The starting design is a 64-residue minibinder that lays its fourth strand alongside a strand of its target, immunity protein 50 of a polymorphic toxin system from Chitinophaga. All structures and outcomes here come from computation, and none has been measured in an assay.

Target sequence: MSKEIIDKINSITKGLHFFEFSVLSYKKGILEIAGSKDMIYYRNIKIIFRDVYAIIGTLEWKIIPDELCVDVIPYEDAKDLTSGYWFYSDLSVFKFNCDDTLPTYIIAKTIELEEQLLAQYELE

Starting design: MLEIRIIKIGDYEVTVEIDVDDDGRPYYAYILPYPKVPNFIIILFSDSDDEGLRMSKHALGVEN

Structure prediction before any mutation:
């Protein structure tokens, strides 16, 4: 499940020189992130994480051209980010590769993707 | 219902955003500065104030 979503997101960003992500909300354990080629005018995708444990990094970032924009990494590679908290086996660590800065990490149970092109004037 | 609480952990000021889920149970977001990287943050989520505080102290290196 997560692999299919990760592969789809990476497919959408493949070959782009510019693509930006921005956190929309993190209410009620649900993290929503917009992704866009032109955040001023459009939203191309929305990524939804559920049962979110942590966000570590920035609240907006850009892809690195010609690299995967997101991947799932082993807990062992991420456990020190939060100083050894108890880690439940159904959580995954999602690493977003960020241009000109350190990666942003999201620790959550599930990832979902909404693909849509919306003018920002149509968004709340 | 969003409530914002400012607390101190060591020398750090930490923002705690408190909301409720659909069942009326509290949900906490602890917003921490990332000590080693300017402009980076850590947001930790918990439904337990005690657990959220403990995790925040560990992440900031204030405890132990």
């Amino acid at each position: 499940m997560s692999k299919e979503i990760i592969d789809k997101i990476n497919s959408i960003t493949k070959g782009l020189h510019f693509f930006e992500f921005s956190v929309l909300s993190y209410k009620k354990g649900i993290l929503e992130i917009a992704g866009s080629k032109d955040m001023i005018y459009y939203r191309n995708i929305k990524i939804i994480f559920r049962d979110v444990y942590a966000i570590i990094g920035t609240l907006e970032w850009k892809i690195i051209p010609d690299e995967l924009c997101v991947d799932v990494i082993p807990y062992e590679d991420a456990k020190d980010l939060t100083s050894g908290y108890w880690f439940y086996s159904d959580l995954s660590v999602f690493k977003f590769n960020c241009d000109d800065t350190l990666p942003t990490y999201i620790i959550a149970k599930t990832i979902e993707l909404e693909e849509q092109l919306l003018a920002q004037y149509e968004l709340e | 219902m969003l409530e914002i609480r400012i607390i101190k952990i060591g020398d750090y000021e930490v923002t705690v955003e408190i909301d409720v889920d659909d069942d009326g149970r509290p949900y906490y977001a602890y917003i921490l500065p990332y000590p080693k990287v300017p402009n980076f943050i850590i947001i930790l989520f918990s439904d337990s104030d005690d657990e959220g505080l403990r995790m925040s102290k560990h992440a900031l290196g204030v405890e132990n």

Binder residues I41, I43 and F45 form backbone hydrogen bonds with target G57, I55 and Y53, respectively. F45 also nestles among target Y26, V52, Y53, A54 and I55, while binder E17 hydrogen-bonds to that same Y26. Around this strand, binder V37 and F40 rest on target L102, binder D22 forms a salt bridge with target K28, and the binder's helix brings M55 against target Y53 and Y85, and H58 against target S83. Each step alters the best design so far, called the parent.

## Step 1: Positions 8, 45, 55 and 58

The binder bearing K8->Q + F45->Y + M55->F + H58->R is predicted to engage the target far less tightly than the parent does. Y45 gains a hydrogen bond to the backbone of target Y26, but it leaves target A54, and binder E17 loses its hold on Y26. F55 trades target Y85 for W86, R58 only grazes target S83, and position 8 makes no lasting contact. The added hydroxyl may fit poorly, though any of the four substitutions could contribute. None is kept.

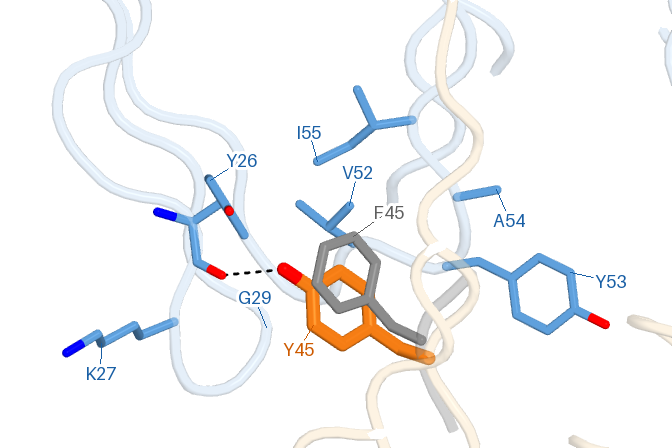
F45->Y near target Y26 and V52 to I55, with the old side chain gray, the new one orange and target residues blue. Throughout, dashed lines are the polar contacts of just the one model drawn; the text goes by what most predictions agree on, which may be fewer bonds.

## Step 2: Positions 17, 42, 44 and 55

With E17->Q + I42->K + L44->N + M55->L, predicted binding comes out far weaker, and the parent stays. No reliable bound structure emerges, so the new contacts are unknown. In the parent, I42 lies against target I56, and making both it and L44 polar plausibly undermines the pairing strand.

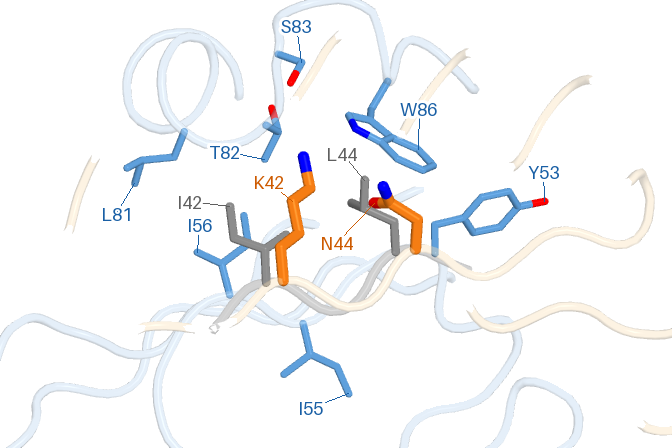
I42->K + L44->N, shown with target Y53, I55, I56 and W86.

## Step 3: Positions 21 and 22

The D21->S + D22->Q form is expected to grip the target about as tightly as the parent, and is not adopted. Neutral Q22 gives up the salt bridge to target K28, which position 21 brushes both before and after. That charge pair appears to contribute little.

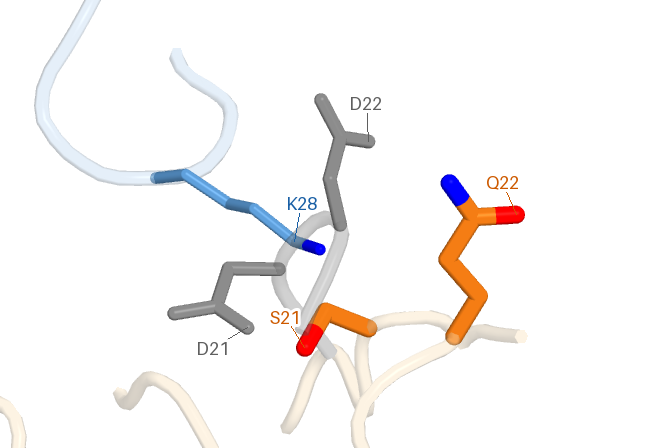
D21->S + D22->Q beside target K28, with the old binder laid onto the new pose.

## Step 4: Positions 37 and 45

For the V37->T + F45->Y variant, computed binding is judged far worse than the parent's. T37 preserves the contact with target L102. Y45 again bonds to the backbone of target Y26, but its packing shrinks to target V52, and binder E17 again lets go of Y26. New contacts from binder L44 to target A54 and binder R54 to target Y85 evidently do not compensate, and the variant is dropped.

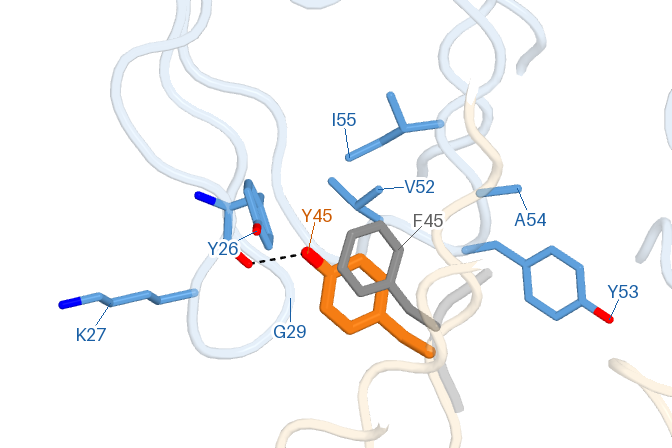
F45->Y among target Y26, V52, Y53, A54 and I55.

## Step 5: Positions 40 and 58

The binder bearing F40->H + H58->R is predicted to engage the target more tightly, and becomes the parent. Histidine keeps a flat ring against target G57, T58 and L102 while adding a hydrogen bond to target T101, something a phenyl ring cannot offer. The longer R58 bonds to the backbone of target S83, although binder M55 slips off target Y53. Either new bond could account for the gain.

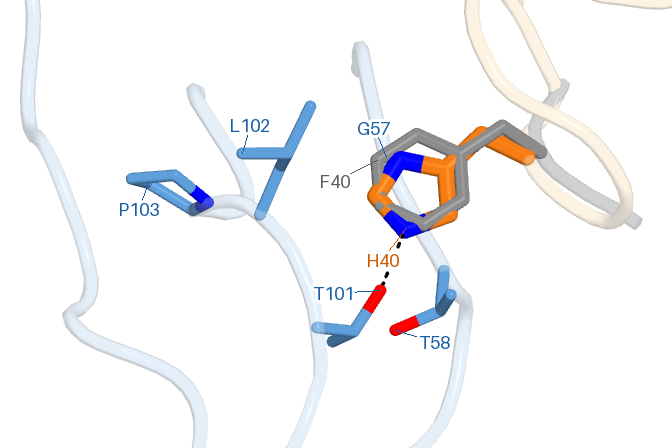
F40->H beside target G57, T58, T101, L102 and P103.

## Step 6: Positions 19 and 34

With D19->E + Y34->H, modelled binding comes out stronger, and both substitutions are carried forward. D19 scarcely reaches target K27, whereas E19, one methylene longer, lies against both K27 and K28. Meanwhile H34 draws back from target I56, and binder D22 loses its salt bridge. A longer acidic side chain may suit the two lysines, but its effect is not isolated here.

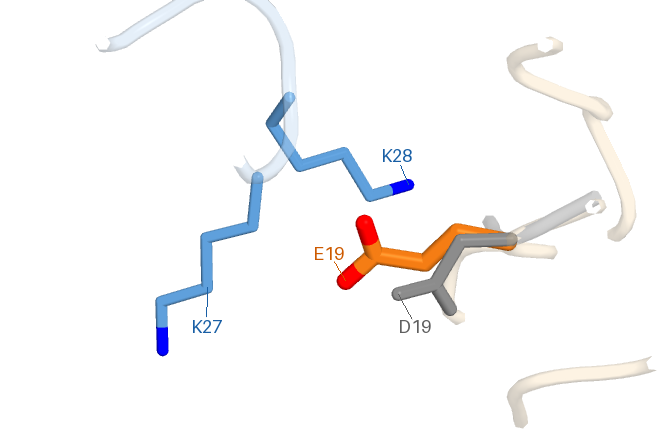
D19->E next to target K27 and K28.

## Step 7: Positions 45 and 54

The F45->Y + R54->Q form is expected to grip the target far less tightly, and is discarded. Q54 loses only a glancing contact with target Y85. Y45 repeats its bond to the backbone of target Y26, sheds packing against target Y26, A54 and I55, and again accompanies the separation of binder E17 from Y26. The same pattern with different companion substitutions makes the tyrosine the likely cause.

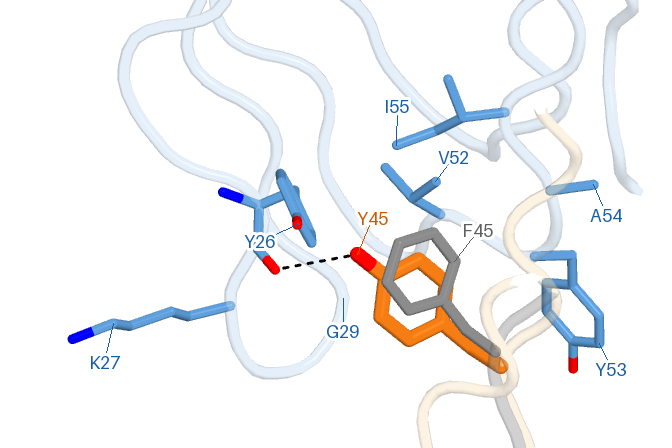
F45->Y with target Y26, K27, G29 and V52 to I55.

## Step 8: Positions 19 and 31

The computed binding of the E19->D + I31->V variant is judged roughly equivalent, so the parent stands. D19 leaves target K27 but still meets K28, which gains a hydrogen bond from the backbone of binder V20. Position 31 stays at the fringe of target Y26. This cautions against crediting glutamate alone for step 6.

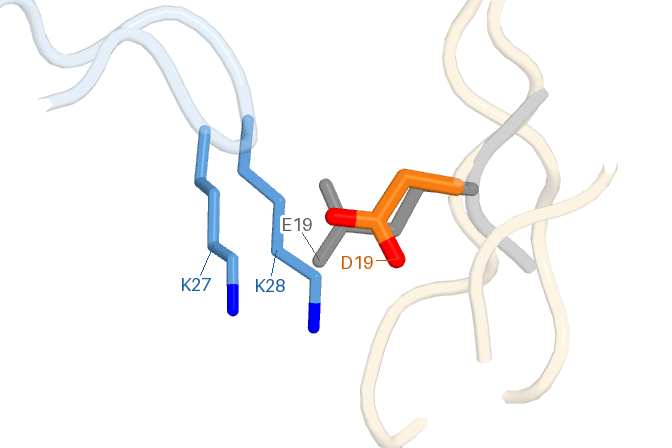
E19->D next to target K27 and K28.

## Step 9: Positions 20, 41, 42 and 44

The binder bearing V20->F + I41->K + I42->T + L44->V is predicted to engage the target far less tightly, and is set aside. K41 keeps the backbone bond to target G57 but no longer covers target L59, and the smaller T42 only skims target I56. F20 has no stable partner, while V44 picks up target W86. Backbone pairing seems insufficient without hydrophobic side chains to support it.

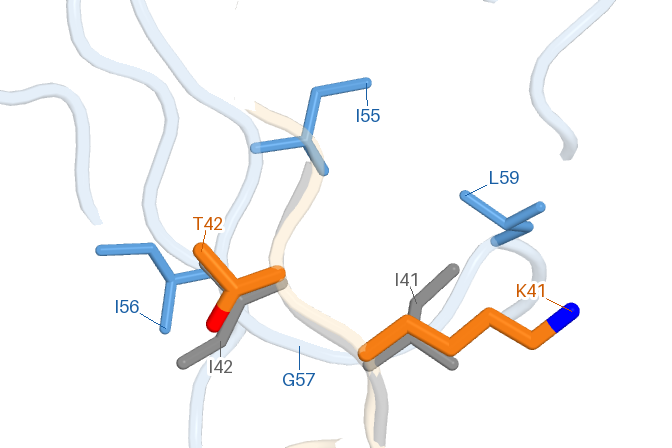
I41->K + I42->T along target I55, I56, G57 and L59.

## Step 10: Positions 43 and 44

With I43->K + L44->I, predicted binding comes out far weaker, and the parent is retained. The variant cannot be placed on the target with confidence. In the parent, L44 is peripheral, but I43 sits against target Y26 and I55 in the middle of the paired strand, where burying a charge would probably be costly.

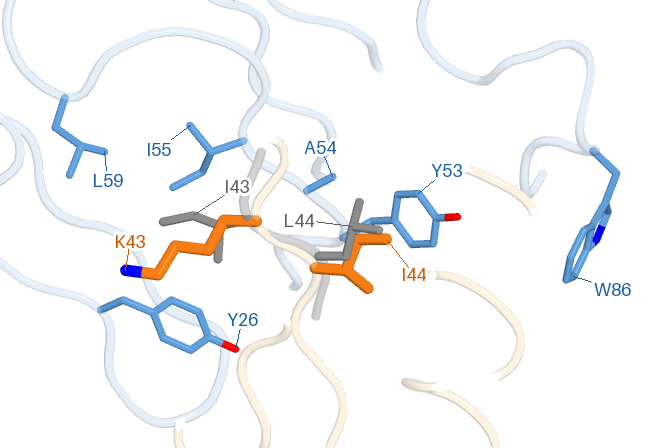
I43->K + L44->I, shown with target Y26, Y53, A54 and I55.

## Step 11: Positions 45 and 51

The F45->V + E51->K form is expected to grip the target far less tightly, and is not kept. V45 maintains the backbone bond and packing with target Y53 but loses the ring's other neighbours, and binder E17 parts from target Y26. K51 merely brushes target Y85. Valine appears too small for a site where tyrosine may be too long or too polar.

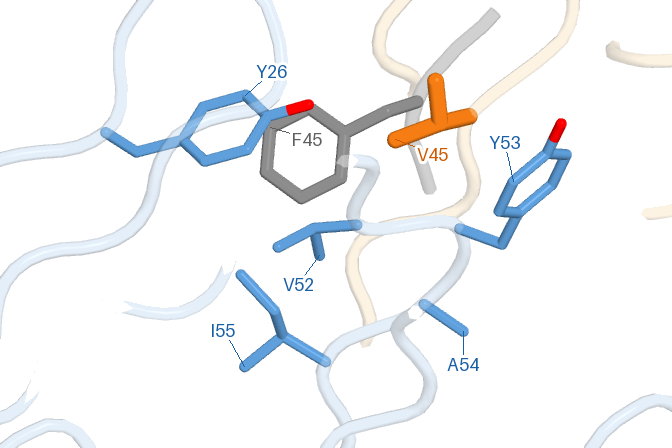
F45->V among target Y26, V52, Y53, A54 and I55.

## Step 12: Positions 19 and 58

Set against the parent, the E19->M + R58->M variant has about equivalent computed binding and does not replace it. M19 moves from the target's lysines to its Y26, against which binder E17 and I43 stop packing, though the E17 hydrogen bond survives. M58 largely withdraws from target S83 and Y85. Both positions seem tolerant, perhaps helped by new contacts of binder D21 and Y27 with the lysines.

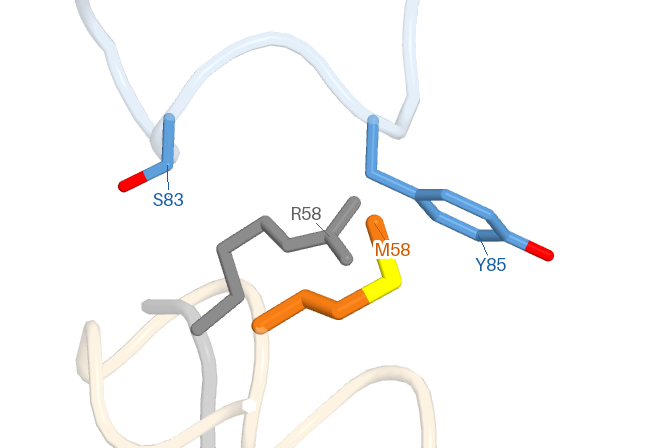
R58->M near target S83 and Y85.

## Step 13: Positions 19 and 25

The binder bearing E19->Q + R25->L is predicted to engage the target about as tightly as the parent, which remains in place. Q19 holds target K27 but not K28, and L25 loses a faint contact with K28. A negative charge at position 19 looks dispensable.

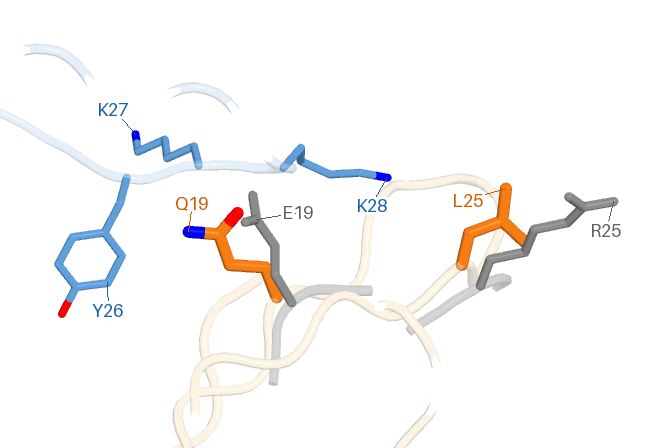
E19->Q + R25->L near target Y26, K27 and K28.

## Step 14: Positions 1, 3, 52 and 58

With M1->S + E3->T + G52->A + R58->H, modelled binding comes out stronger, giving a new parent. Positions 1, 3 and 52 have no persistent target contact before or after, and the restored H58 keeps target Y85 while releasing S83. These contacts do not explain the gain. Alanine may steady the helix better than glycine, but that is conjecture.

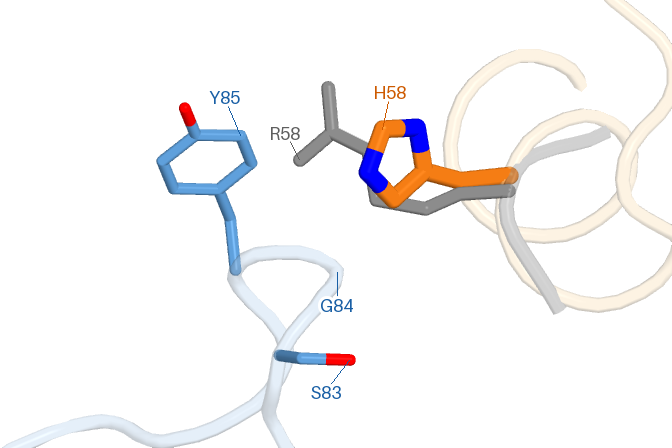
R58->H beside target S83, G84 and Y85.

## Step 15: Positions 17, 21, 27 and 43

The E17->D + D21->E + Y27->K + I43->L form is expected to grip the target far less tightly, and is dropped. L43 preserves the isoleucine's contacts, but the shorter D17 loses the hydrogen bond to target Y26. E21 forfeits the salt bridge that D21 makes with target K28 in this parent, and binder K27 lacks the tyrosine's packing against target K28 and G29. Together, these losses along one target loop probably explain the decline.

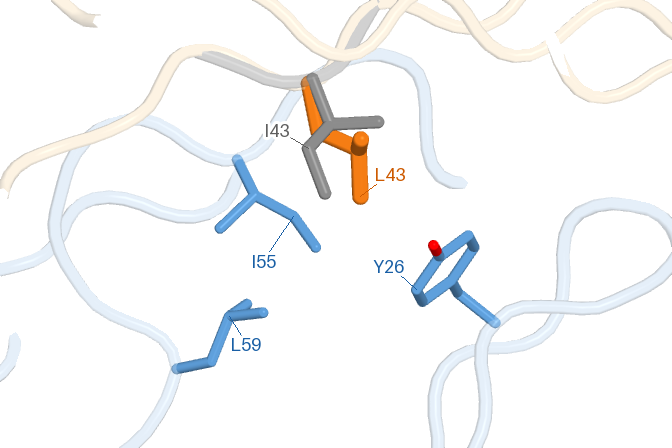
I43->L beside target Y26, I55 and L59.

## Step 16: Positions 39, 42, 44 and 55

For the N39->W + I42->L + L44->R + M55->N variant, computed binding is judged far worse, and the parent stays. W39 remains marginal at target T58, and L42 still meets target I56. R44 brings a charge against target Y53, while the short, polar N55 surrenders most of methionine's contact with target Y53 and W86. This aromatic patch may prefer a nonpolar partner.

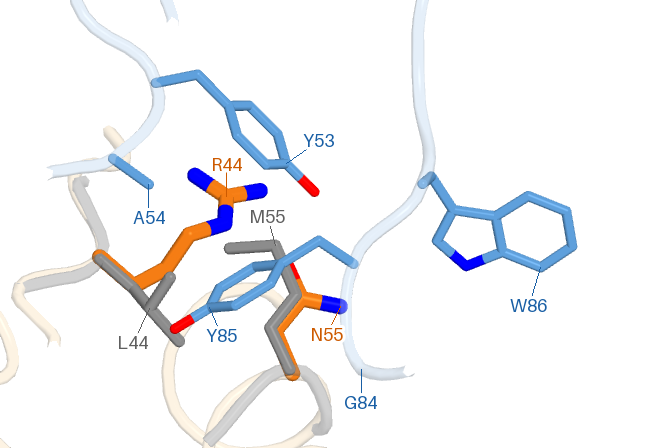
L44->R + M55->N near target Y53, A54, Y85 and W86.

## Step 17: Positions 19, 27, 43 and 44

The binder bearing E19->Q + Y27->R + I43->K + L44->F is predicted to engage the target far less tightly, and is not adopted. As in step 10, no dependable complex results. Lysine in place of the isoleucine that meets target Y26 and I55 is the shared suspect, though removing binder Y27 from target K28 and G29 may also matter.

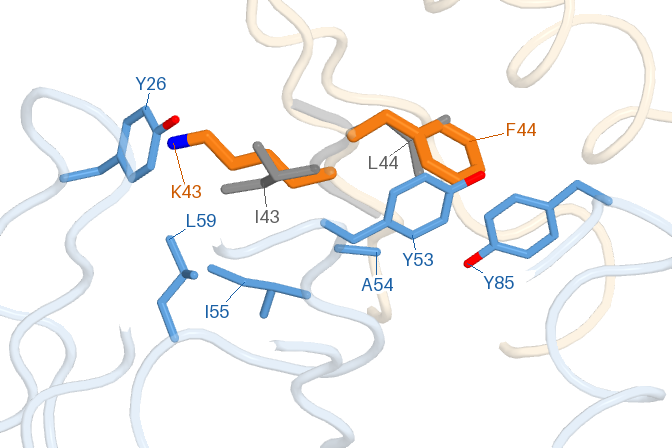
I43->K + L44->F, shown with target Y26, Y53, I55 and Y85.

## The resulting design

The best design is that of step 14, with predicted binding far stronger than at the start. It carries M1->S + E3->T + D19->E + Y34->H + F40->H + G52->A, position 58 having returned to histidine.

Final design: SLTIRIIKIGDYEVTVEIEVDDDGRPYYAYILPHPKVPNHIIILFSDSDDEALRMSKHALGVEN

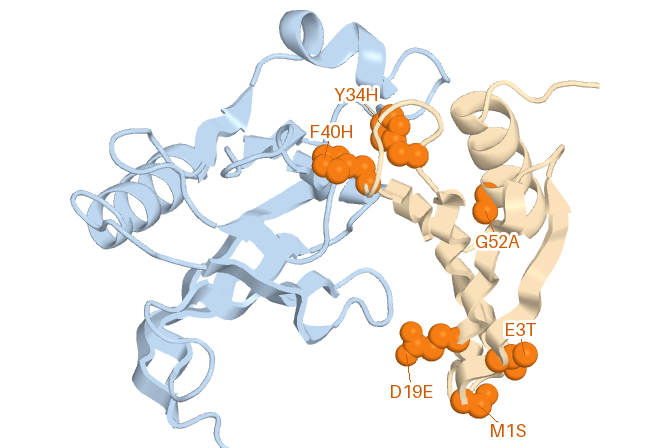
The whole final complex, with the target pale blue, the binder pale orange and side chains that differ from the start as orange spheres.

The predictions favor a binder strand paired with target Y53 to G57, with hydrophobic side chains such as isoleucine at 41, 42 and 43 and phenylalanine at 45. Around it, they favor binder E17 hydrogen-bonded to target Y26, the ring of binder Y27 against target K28 and G29, and nonpolar binder M55 against target Y53 and W86. Binder H40, which combines ring packing with a bond to target T101, is a plausible asset, while binder positions 19, 22 and 58 accept varied side chains.

The substitutions to avoid, inferred from combinations rather than single changes, are tyrosine or valine at 45, charged or polar residues at 41 to 44, and a short polar residue at 55. On this target, a new hydrogen bond appears worthwhile when the packing around it is preserved.